Q: The target is a PAS domain-containing protein from Sphingobacteriaceae, possibly just one domain of it: MNKLSLSEPPTRPRGGIRWKPIGDSGSLDVDPRLMILDIDYTAAKLLNCDQRSVRGYNVWDVLCASLPAYHHQVVNAAITNRERRVIRTRLSGTNVPVFLTVVPKSNGCMNIMVSRIS

The starting nanobody, numbered sequentially like the target, is: QVQLQESGGGLEQPGGSLRLSCATSGVGVRIFFTGWYRQAPGKQRELVATFASRGKTFYADFVEGRFTISRDNAKNTVYLQMNGLRPEDTAVYYCHALITNRVTGLTNNYWGQGTQVTVSS

Predicted starting complex, target first:
């Protein structure tokens, strides 16, 4: 059994950033008019919306309910400016801490990821 | 077609009060949230307060309890009550709202033209 390694252990994960999601992650896709094209089960559960019925609704119908008032403005700025942004927030009602990640796509659509932190 | 109309700015003494108003006009609009921003000379525009659905509010730290944002649903008007005014509150105050036009389905940011608040030392 060759267990001994003289090689140096990995010093850092890829990209040099120490970041580790602890909980469930999900996402939704939004078209250029801000309508929900698709949402996965985990994102729908975290954002407290019905996965089947929310398609074609404005994403702000969901975000206004799920985000604190301060984070409305921060997320709106990211969407408006089409900037990739990671926002640490707590979901309204449940107080669950999440990362909300806004990711613009080249086709004018946008992906929004919701990642539970702890 | 959709317009934000601001009023209530002016000149005031330290410790004084002003009430800013922002009326939203237009048929078939849906307002997701509104807010007040300010911009002093040589500074970037900064968020002052946000009014969201179901009475959710936010205030920047510099407000220190002196300002109150509120809404009259019947008039589609958002107010900023500014008490305990200080010279550093001198700025142009802008109303902002995120609004969907129900006819076109388009969602856009709308801004007022700004109203000057001046607090003399």
């Amino acid at each position: 059994m060759n267990k001994l390694s003289l090689s140096e252990p990995p010093t850092r994960p890829r990209g040099g950033i120490r970041w580790k999601p602890i909980g469930d992650s999900g996402s939704l896709d939004v078209d250029p008019r801000l309508m929900i094209l698709d949402i996965d089960y985990t994102a729908a559960k975290l954002l407290n919306c019905d996965q089947r019925s929310v398609r074609g609704y404005n994403v702000w119908d969901v975000l206004c309910a799920s985000l604190p008032a301060y984070h409305h403005q921060v997320v709106n700025a990211a969407i408006t400016n089409r900037e990739r942004r990671v926002i640490r927030t707590r979901l309204s009602g449940t107080n669950v801490p999440v990362f909300l990640t806004v990711v613009p796509k080249s086709n004018g659509c946008m992906n929004i990821m919701v990642s539970r932190i702890s | 077609q959709v317009q934000l109309q601001e009023s209530g700015g002016g000149l005031e003494q330290p410790g004084g009060s002003l009430r800013l108003s922002c009326a939203t006009s237009g048929v078939g609009v849906r307002i997701f949230f509104t807010g007040w921003y300010r911009q002093a000379p040589g500074k970037q525009r900064e968020l002052v307060a946000t009014f969201a659905s179901r009475g959710k509010t936010f205030y920047a730290d510099f407000v220190e309890g002196r300002f109150t944002i509120s809404r009259d649903n019947a008039k589609n008007t958002v107010y900023l009550q500014m008490n305990g005014l200080r010279p550093e509150d001198t700025a142009v105050y802008y109303c902002h709202a995120l609004i969907t036009n129900r006819v076109t389905g388009l969602t856009n940011n709308y801004w007022g033209q700004g109203t000057q608040v001046t607090v003399s030392s």

A: All structures and binding outcomes here are computational predictions, not assay results.

Q: The first step changes the binder's Gly28 to Phe, Phe32 to Tyr and Phe58 to Gly. What happens?

A: Predicted binding is much weaker, and no reliable pose emerges. In CDR1, Gly28 has no stable contact, while Phe32 lies against the target's Asn58, Trp60, Asp61 and Cys64. In CDR2, Phe58 covers the target's Ala69 and Tyr70. The three effects cannot be separated, and the starting design remains the parent.

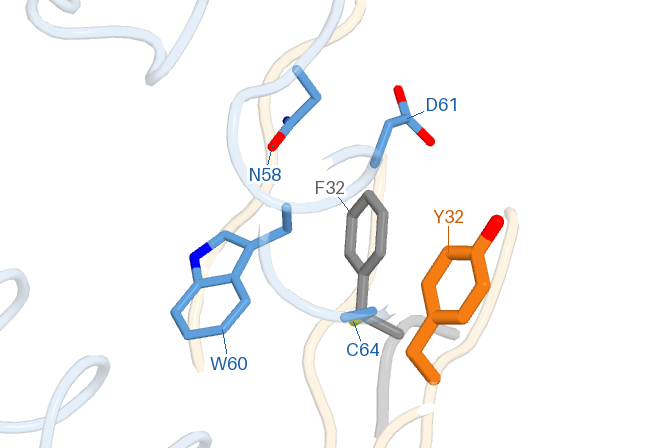
Phe32 to Tyr, overlaid on the parent's pose near the target's Asn58, Trp60, Asp61 and Cys64, with the old side chain gray, the new one orange and target residues blue. Here and below, any dashes link polar atoms that lie close in one sampled model; only those that persist from model to model count as bonds in the text.

Q: What about Phe33 to His, Leu98 to Ser and Asn109 to Gln?

A: These are predicted to be strongly deleterious, leaving the pose uncertain. In the parent, Phe33 of CDR1 rests on the target's Trp60, His72, Gln73 and Asn76. From CDR3, Leu98 also meets Trp60 and Asn76, and Asn109 hydrogen-bonds to the target's Asn76 and Thr80. Polar replacements may cover the tryptophan poorly, and the longer glutamine may misplace its amide.

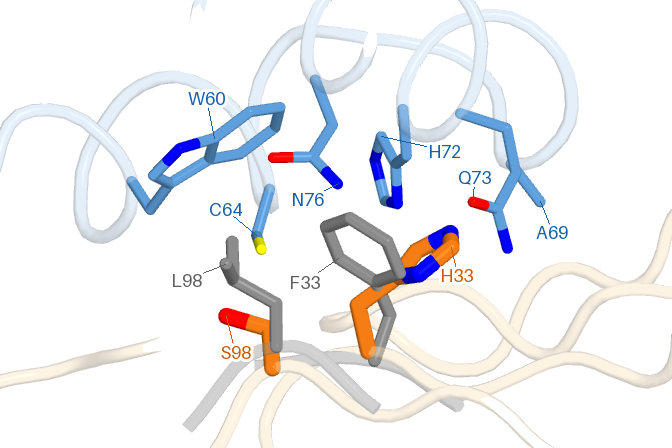
Phe33 to His and Leu98 to Ser, overlaid near the target's Trp60, His72, Gln73 and Asn76.

Q: And Phe32 to Ile, Ser53 to Phe and Leu98 to Ala?

A: The variant is far inferior by the score and has no dependable pose. Ser53, in CDR2, only grazes the target's Cys64 in the parent. The other two mutations shrink side chains that touch the target's Trp60, so lost packing is a plausible cause.

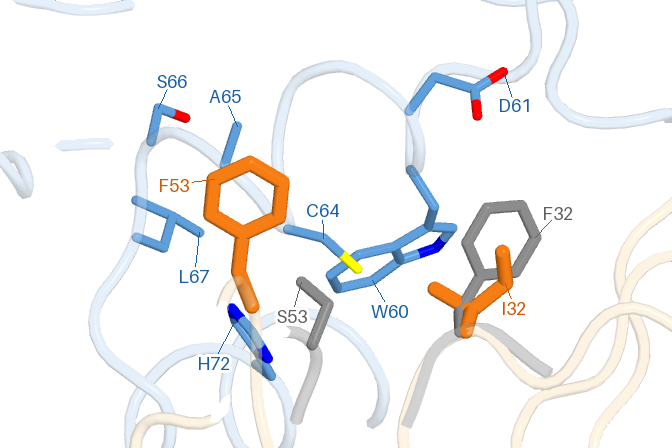
Ser53 to Phe and Phe32 to Ile, overlaid near the target's Trp60, Asp61 and Cys64.

Q: How do Arg30 to Lys, Ala52 to Arg and Phe58 to Met fare?

A: They are expected to hurt badly, and the binder docks differently. In CDR1, Arg30's salt bridge to the target's Asp61 is lost, with lysine finding no lasting partner. Arg52 bridges to Asp61 instead, whereas Ala52 sat on the target's Ala69. Met58 lands on the target's Cys64 and Ala65, away from Ala69 and Tyr70. The new salt bridge apparently cannot make up for the original arrangement.

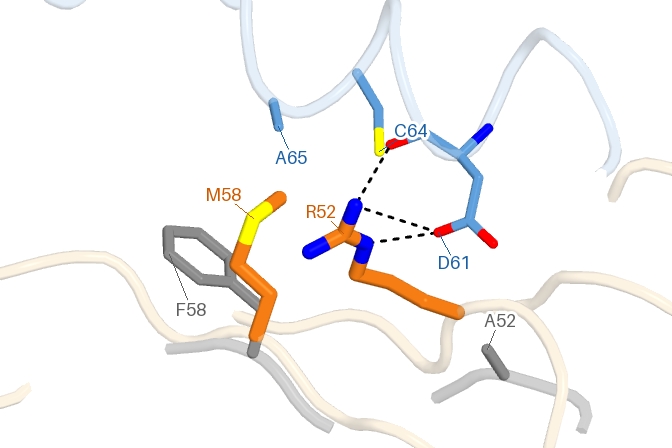
Ala52 to Arg and Phe58 to Met in the new pose, with the target's Asp61, Cys64 and Ala65.

Q: What does Phe58 to Gly do alone?

A: It is predicted to weaken binding greatly. Glycine has no side chain to lay over the target's Ala69 and Tyr70, and the pose changes. In this parent, the ring seems to help hold the binder in place.

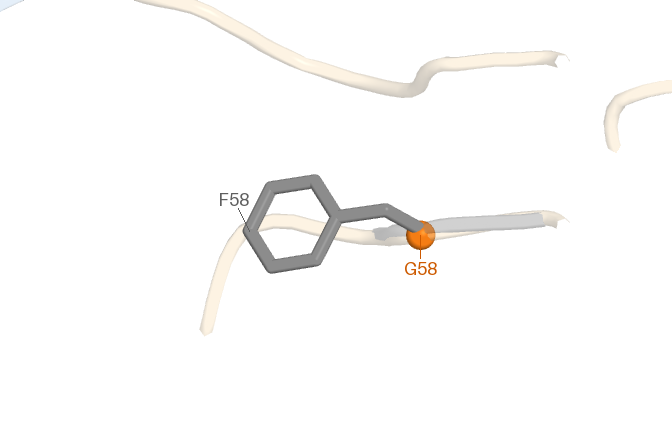
Phe58 to Gly in the new pose, with no target residue close enough to be drawn.

Q: Next come Ser53 to Tyr, Phe58 to Thr and Gly105 to Asp.

A: Predicted binding is weaker, again in a different pose. Tyr53 reaches the target's Cys49, Val54, Tyr57, Asp61 and Val62, and its backbone hydrogen-bonds to Asp61. Thr58 meets the target's Ala69 and His72 instead of Ala69 and Tyr70, and Asp105, in CDR3, leans on the target's Arg33. These contacts alone do not explain the decline.

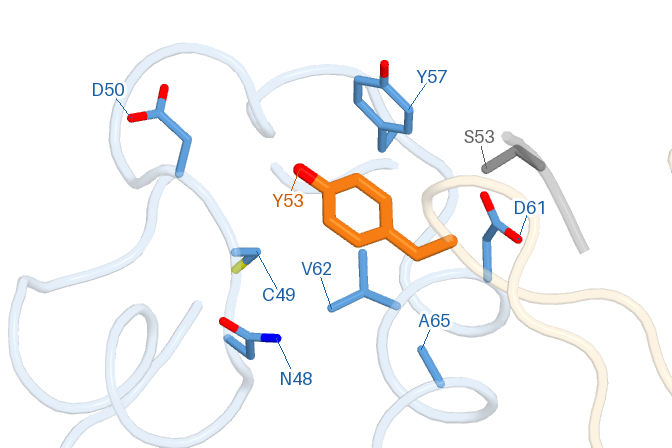
Ser53 to Tyr in the new pose, among the target's Cys49, Tyr57, Asp61 and Val62.

Q: What about Gly105 to Arg?

A: This is predicted to strengthen binding, and the variant becomes the parent. Gly105 only brushes the target's Arg33 and Met35. Arginine lies along Met35, on a strand, and hydrogen-bonds to the backbone of the target's Gly56, in a loop. Its long hydrocarbon stem suits methionine and its tip suits a backbone carbonyl, which probably explains the gain.

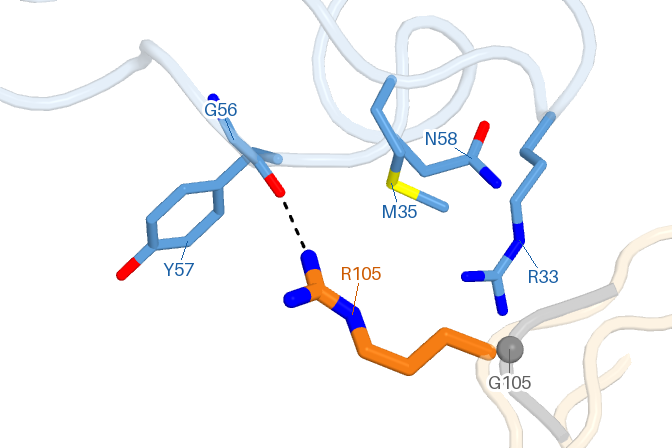
Gly105 to Arg, with the target's Arg33, Met35 and Gly56.

Q: On that parent, what comes of Ala52 to Met, Thr57 to Tyr and Thr104 to Asp?

A: They are predicted to be highly deleterious, and the placement becomes unreliable. In this parent, Ala52 fits against the target's Ala69 and His72, with CDR2's Thr57 just skimming Ala69. The backbone of Thr104, in CDR3, hydrogen-bonds to the target's Arg33. Larger CDR2 side chains may crowd the helix, though no mutation is isolated.

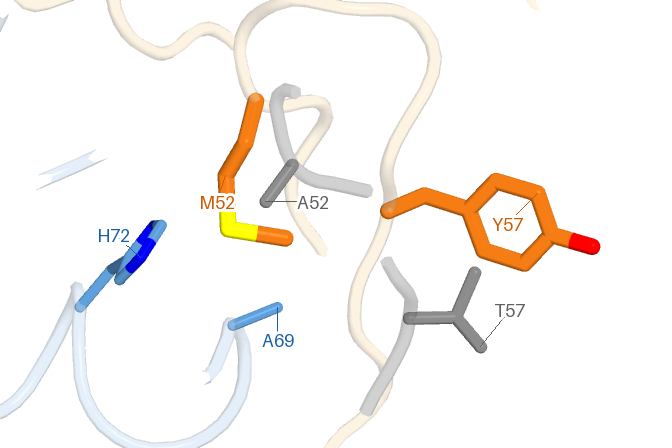
Ala52 to Met and Thr57 to Tyr, with the target's Ala69 and His72.

Q: And Phe58 to Gly, now with Arg105 present?

A: Predicted binding is much weaker, this time without a credible pose. Arg105 evidently does not compensate for uncovering the target's Ala69 and Tyr70.

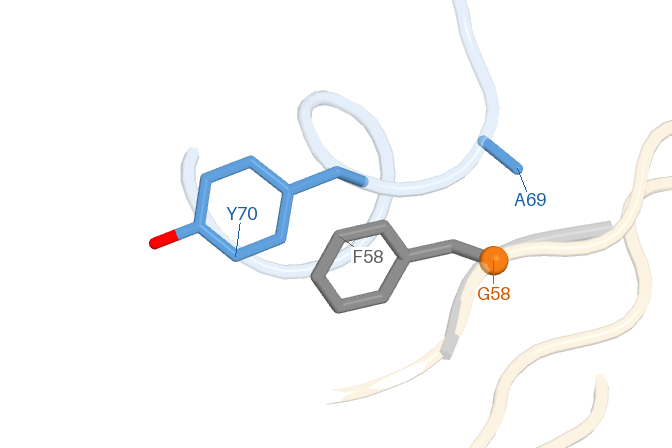
Phe58 to Gly, overlaid beside the target's Ala69 and Tyr70.

Q: What does Lys56 to Ser do?

A: It is predicted to be about neutral, so the parent stays. Lys56, in CDR2, hydrogen-bonds to the target's Ser92 and the backbone of its Cys64, Ala65 and Leu67, while serine merely grazes the target's Ala69. Those bonds may be worth little once the cost of immobilizing a lysine and stripping its water is paid.

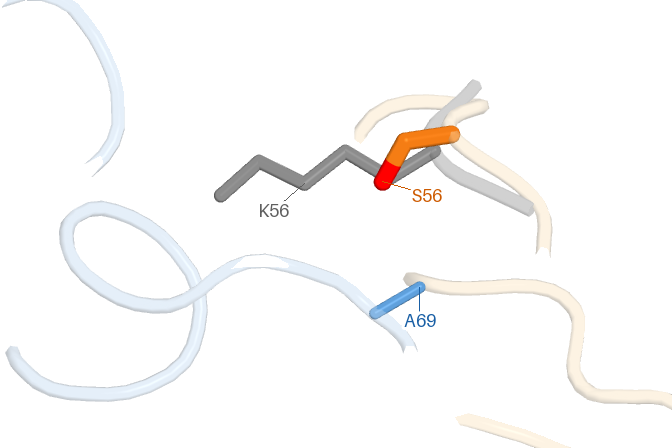
Lys56 to Ser in the variant's pose, beside the target's Ala69.

Q: How about Phe32 to Thr, Leu98 to Val and Asn109 to Tyr?

A: The combination is expected to hurt severely, and no trustworthy complex forms. Threonine and valine offer the target's Trp60 less surface, and tyrosine is a bulky substitute for the amide that bonds to the target's Asn76 and Thr80. Any of these could contribute.

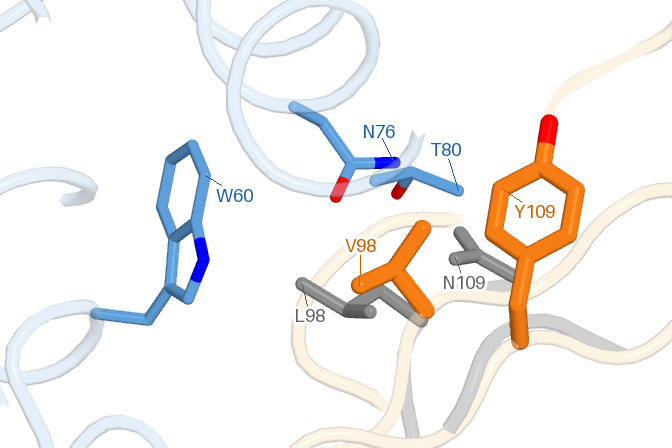
Asn109 to Tyr and Leu98 to Val, overlaid near the target's Trp60, Asn76 and Thr80.

Q: What about Leu98 to Phe by itself?

A: It is far inferior by the score. Phenylalanine still meets the target's Trp60 and Asn76, but contacts vanish elsewhere: the binder's Leu47 leaves the target's Tyr70, Ala52 leaves His72, and Lys56 loses its bond to the Cys64 backbone. The larger ring may lever the binder out of its fit.

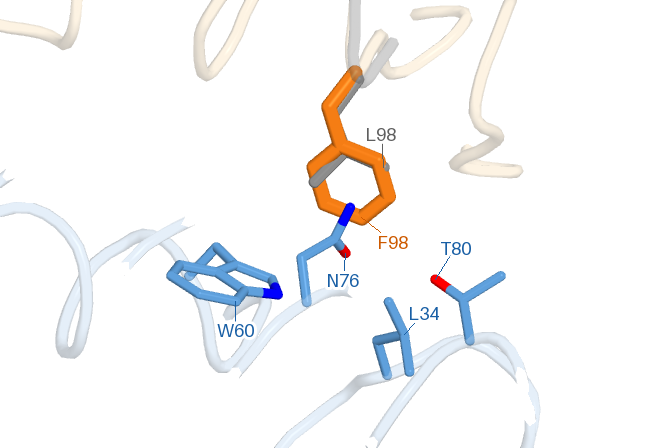
Leu98 to Phe in the variant's pose, with the target's Leu34, Trp60, Asn76 and Thr80.

Q: And Leu98 to Val by itself?

A: This is predicted to weaken binding sharply, with the pose left in doubt. Valine is shorter and branches closer to the backbone, so it may fall short of the target's Trp60 and Asn76. All three replacements besides serine are nonpolar, suggesting that leucine's shape matters as well as its hydrophobicity.

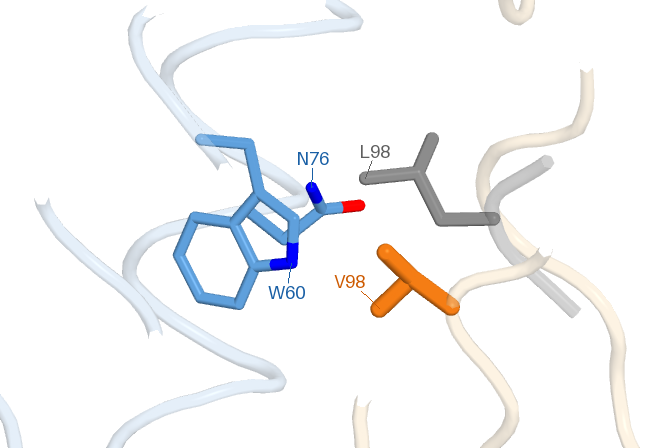
Leu98 to Val, with the target's Trp60 and Asn76.

Q: What follows from Phe32 to Leu, Phe33 to Gly and Thr57 to Leu?

A: Predicted binding is far weaker, and the model cannot place the binder with confidence. Both CDR1 rings that touch the target's Trp60 are gone, along with Phe33's cover of His72, Gln73 and Asn76. That seems a likelier cause than the change at Thr57, which hardly reaches the target.

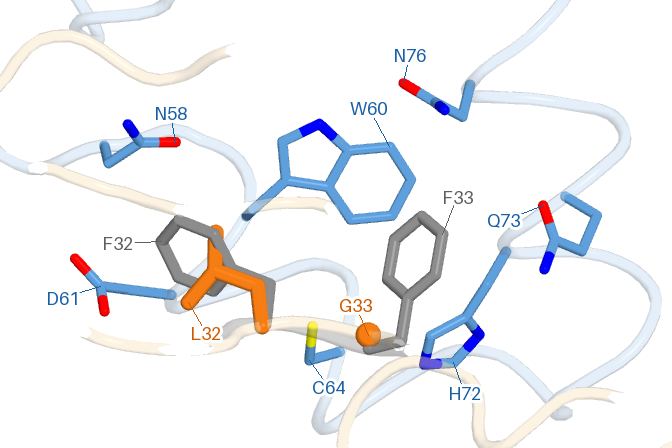
Phe33 to Gly and Phe32 to Leu, overlaid near the target's Trp60, Asp61, His72 and Gln73.

Q: What about Ala52 to Asn, Phe58 to Val and Thr107 to Asp?

A: They are predicted to be very deleterious, with no settled pose. In the parent, Thr107 of CDR3 rests on the target's Leu34 and hydrogen-bonds to its Asn58. Aspartate would put a charge beside that leucine, while the other mutations alter the fit around the target's Ala69. Their shares of the loss are unknown.

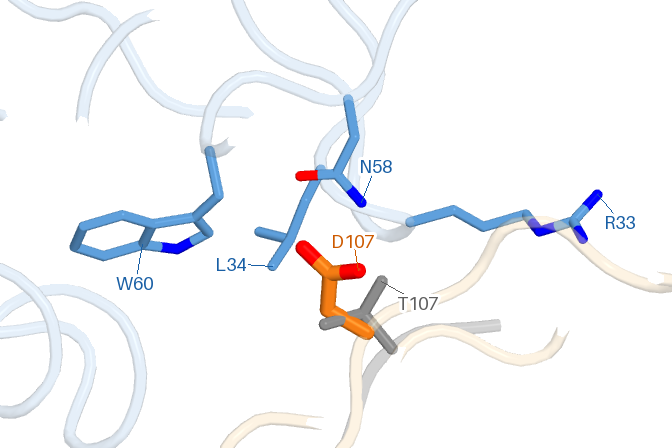
Thr107 to Asp, overlaid near the target's Arg33, Leu34, Asn58 and Trp60.

Q: Next come Phe32 to Tyr, Lys56 to Ser and Phe58 to Gly.

A: The variant is superior by the score, and all three mutations carry forward with Arg105. Tyr32 keeps the packing on the target's Asn58, Trp60, Asp61 and Cys64 and adds a hydrogen bond to Asp61. Phe33 now reaches the target's Cys64 too. Meanwhile CDR2 loosens: Ser56 and Gly58 only skim the target, and Ala52 no longer rests on Ala69 or His72.

Since Ser56 alone is predicted to be neutral and Gly58 alone deleterious, Tyr32 is a plausible source of the gain, but it is never tested separately. Context matters, too: Tyr32 and Gly58 also appear in the first step, there with Phe28, Lys56 and Gly105.

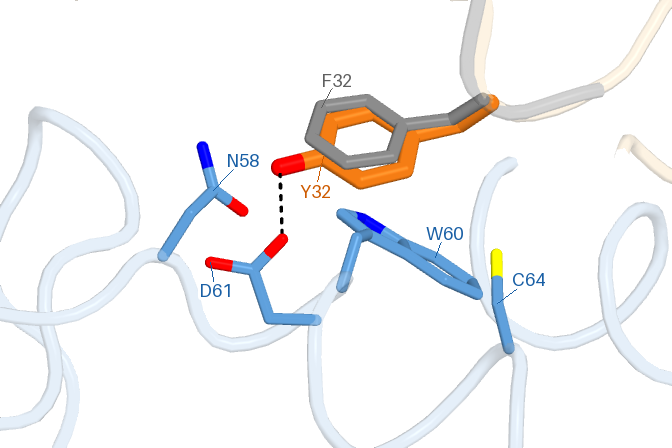
Phe32 to Tyr in the variant's pose, with the target's Asn58, Trp60, Asp61 and Cys64.

Q: What does Thr100 to His do to this parent?

A: It is expected to hurt. Either side chain at this CDR3 position only brushes the target's Asn58. Elsewhere, Ala52 regains the target's Ala69, but Phe33 loses Cys64 and Arg105 loses its bond to the Gly56 backbone. The cost therefore looks indirect, perhaps through a shift of the loop.

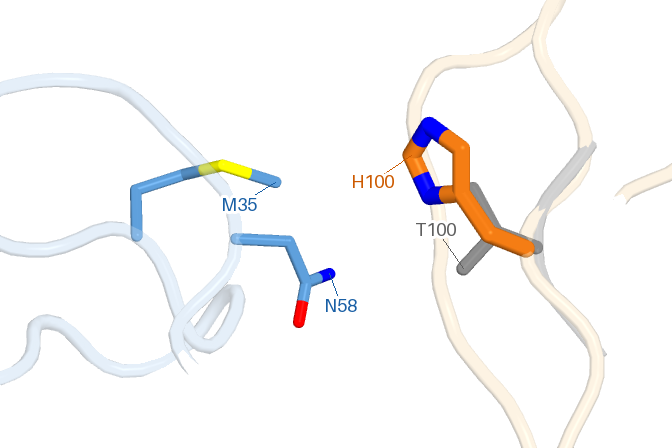
Thr100 to His, with the target's Met35 and Asn58.

Q: And Tyr32 to Arg?

A: Predicted binding is much weaker, and no convincing pose remains. Arginine could in principle pair with the target's Asp61, but this site seems to need an aromatic ring against Asn58, Trp60 and Cys64.

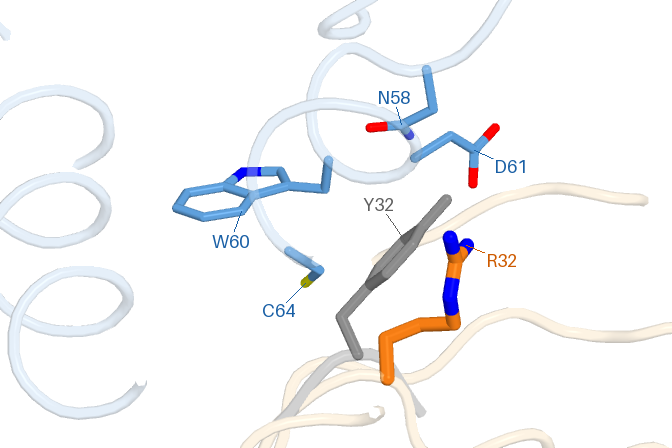
Tyr32 to Arg, overlaid near the target's Asn58, Trp60, Asp61 and Cys64.

Q: Which design comes out best overall?

A: The one carrying Phe32 to Tyr, Lys56 to Ser, Phe58 to Gly and Gly105 to Arg. Its predicted binding is far stronger than the starting design's, and its interface is modelled with confidence: QVQLQESGGGLEQPGGSLRLSCATSGVGVRIYFTGWYRQAPGKQRELVATFASRGSTGYADFVEGRFTISRDNAKNTVYLQMNGLRPEDTAVYYCHALITNRVTRLTNNYWGQGTQVTVSS

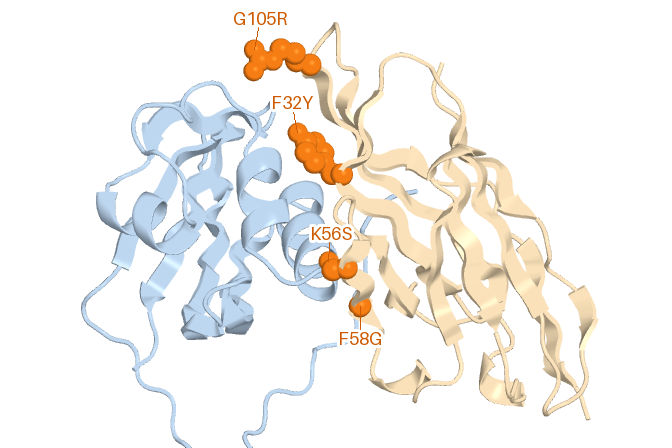
The whole final complex, with the target pale blue, the binder pale orange and the side chains that differ from the start as orange spheres.

Q: What does this target want from a binder?

A: The predictions favor close packing around the target's helical Trp60, using aromatic rings at binder positions 32 and 33 and leucine at 98. Tyrosine at 32 can also bond to the target's Asp61, which pairs with the binder's Arg30. At 105, they favor arginine reaching the target's Met35 and Gly56 backbone.

The best design also keeps polar partners around this core: the binder's Tyr37 and Thr50 for the target's Gln73, Thr107 for Asn58, and Asn109 for Asn76 and Thr80. Its framework contacts the target's N-terminal residues, though no step probes that.

The predictions argue against resizing Leu98, replacing the ring at 32 with arginine, and putting histidine at 100. Enlarging Ala52 also looks unfavorable, but only combined mutations test it. Lys56 appears dispensable, whereas removing the binder's Phe58 is tolerated only in the design that also carries Tyr32, Ser56 and Arg105.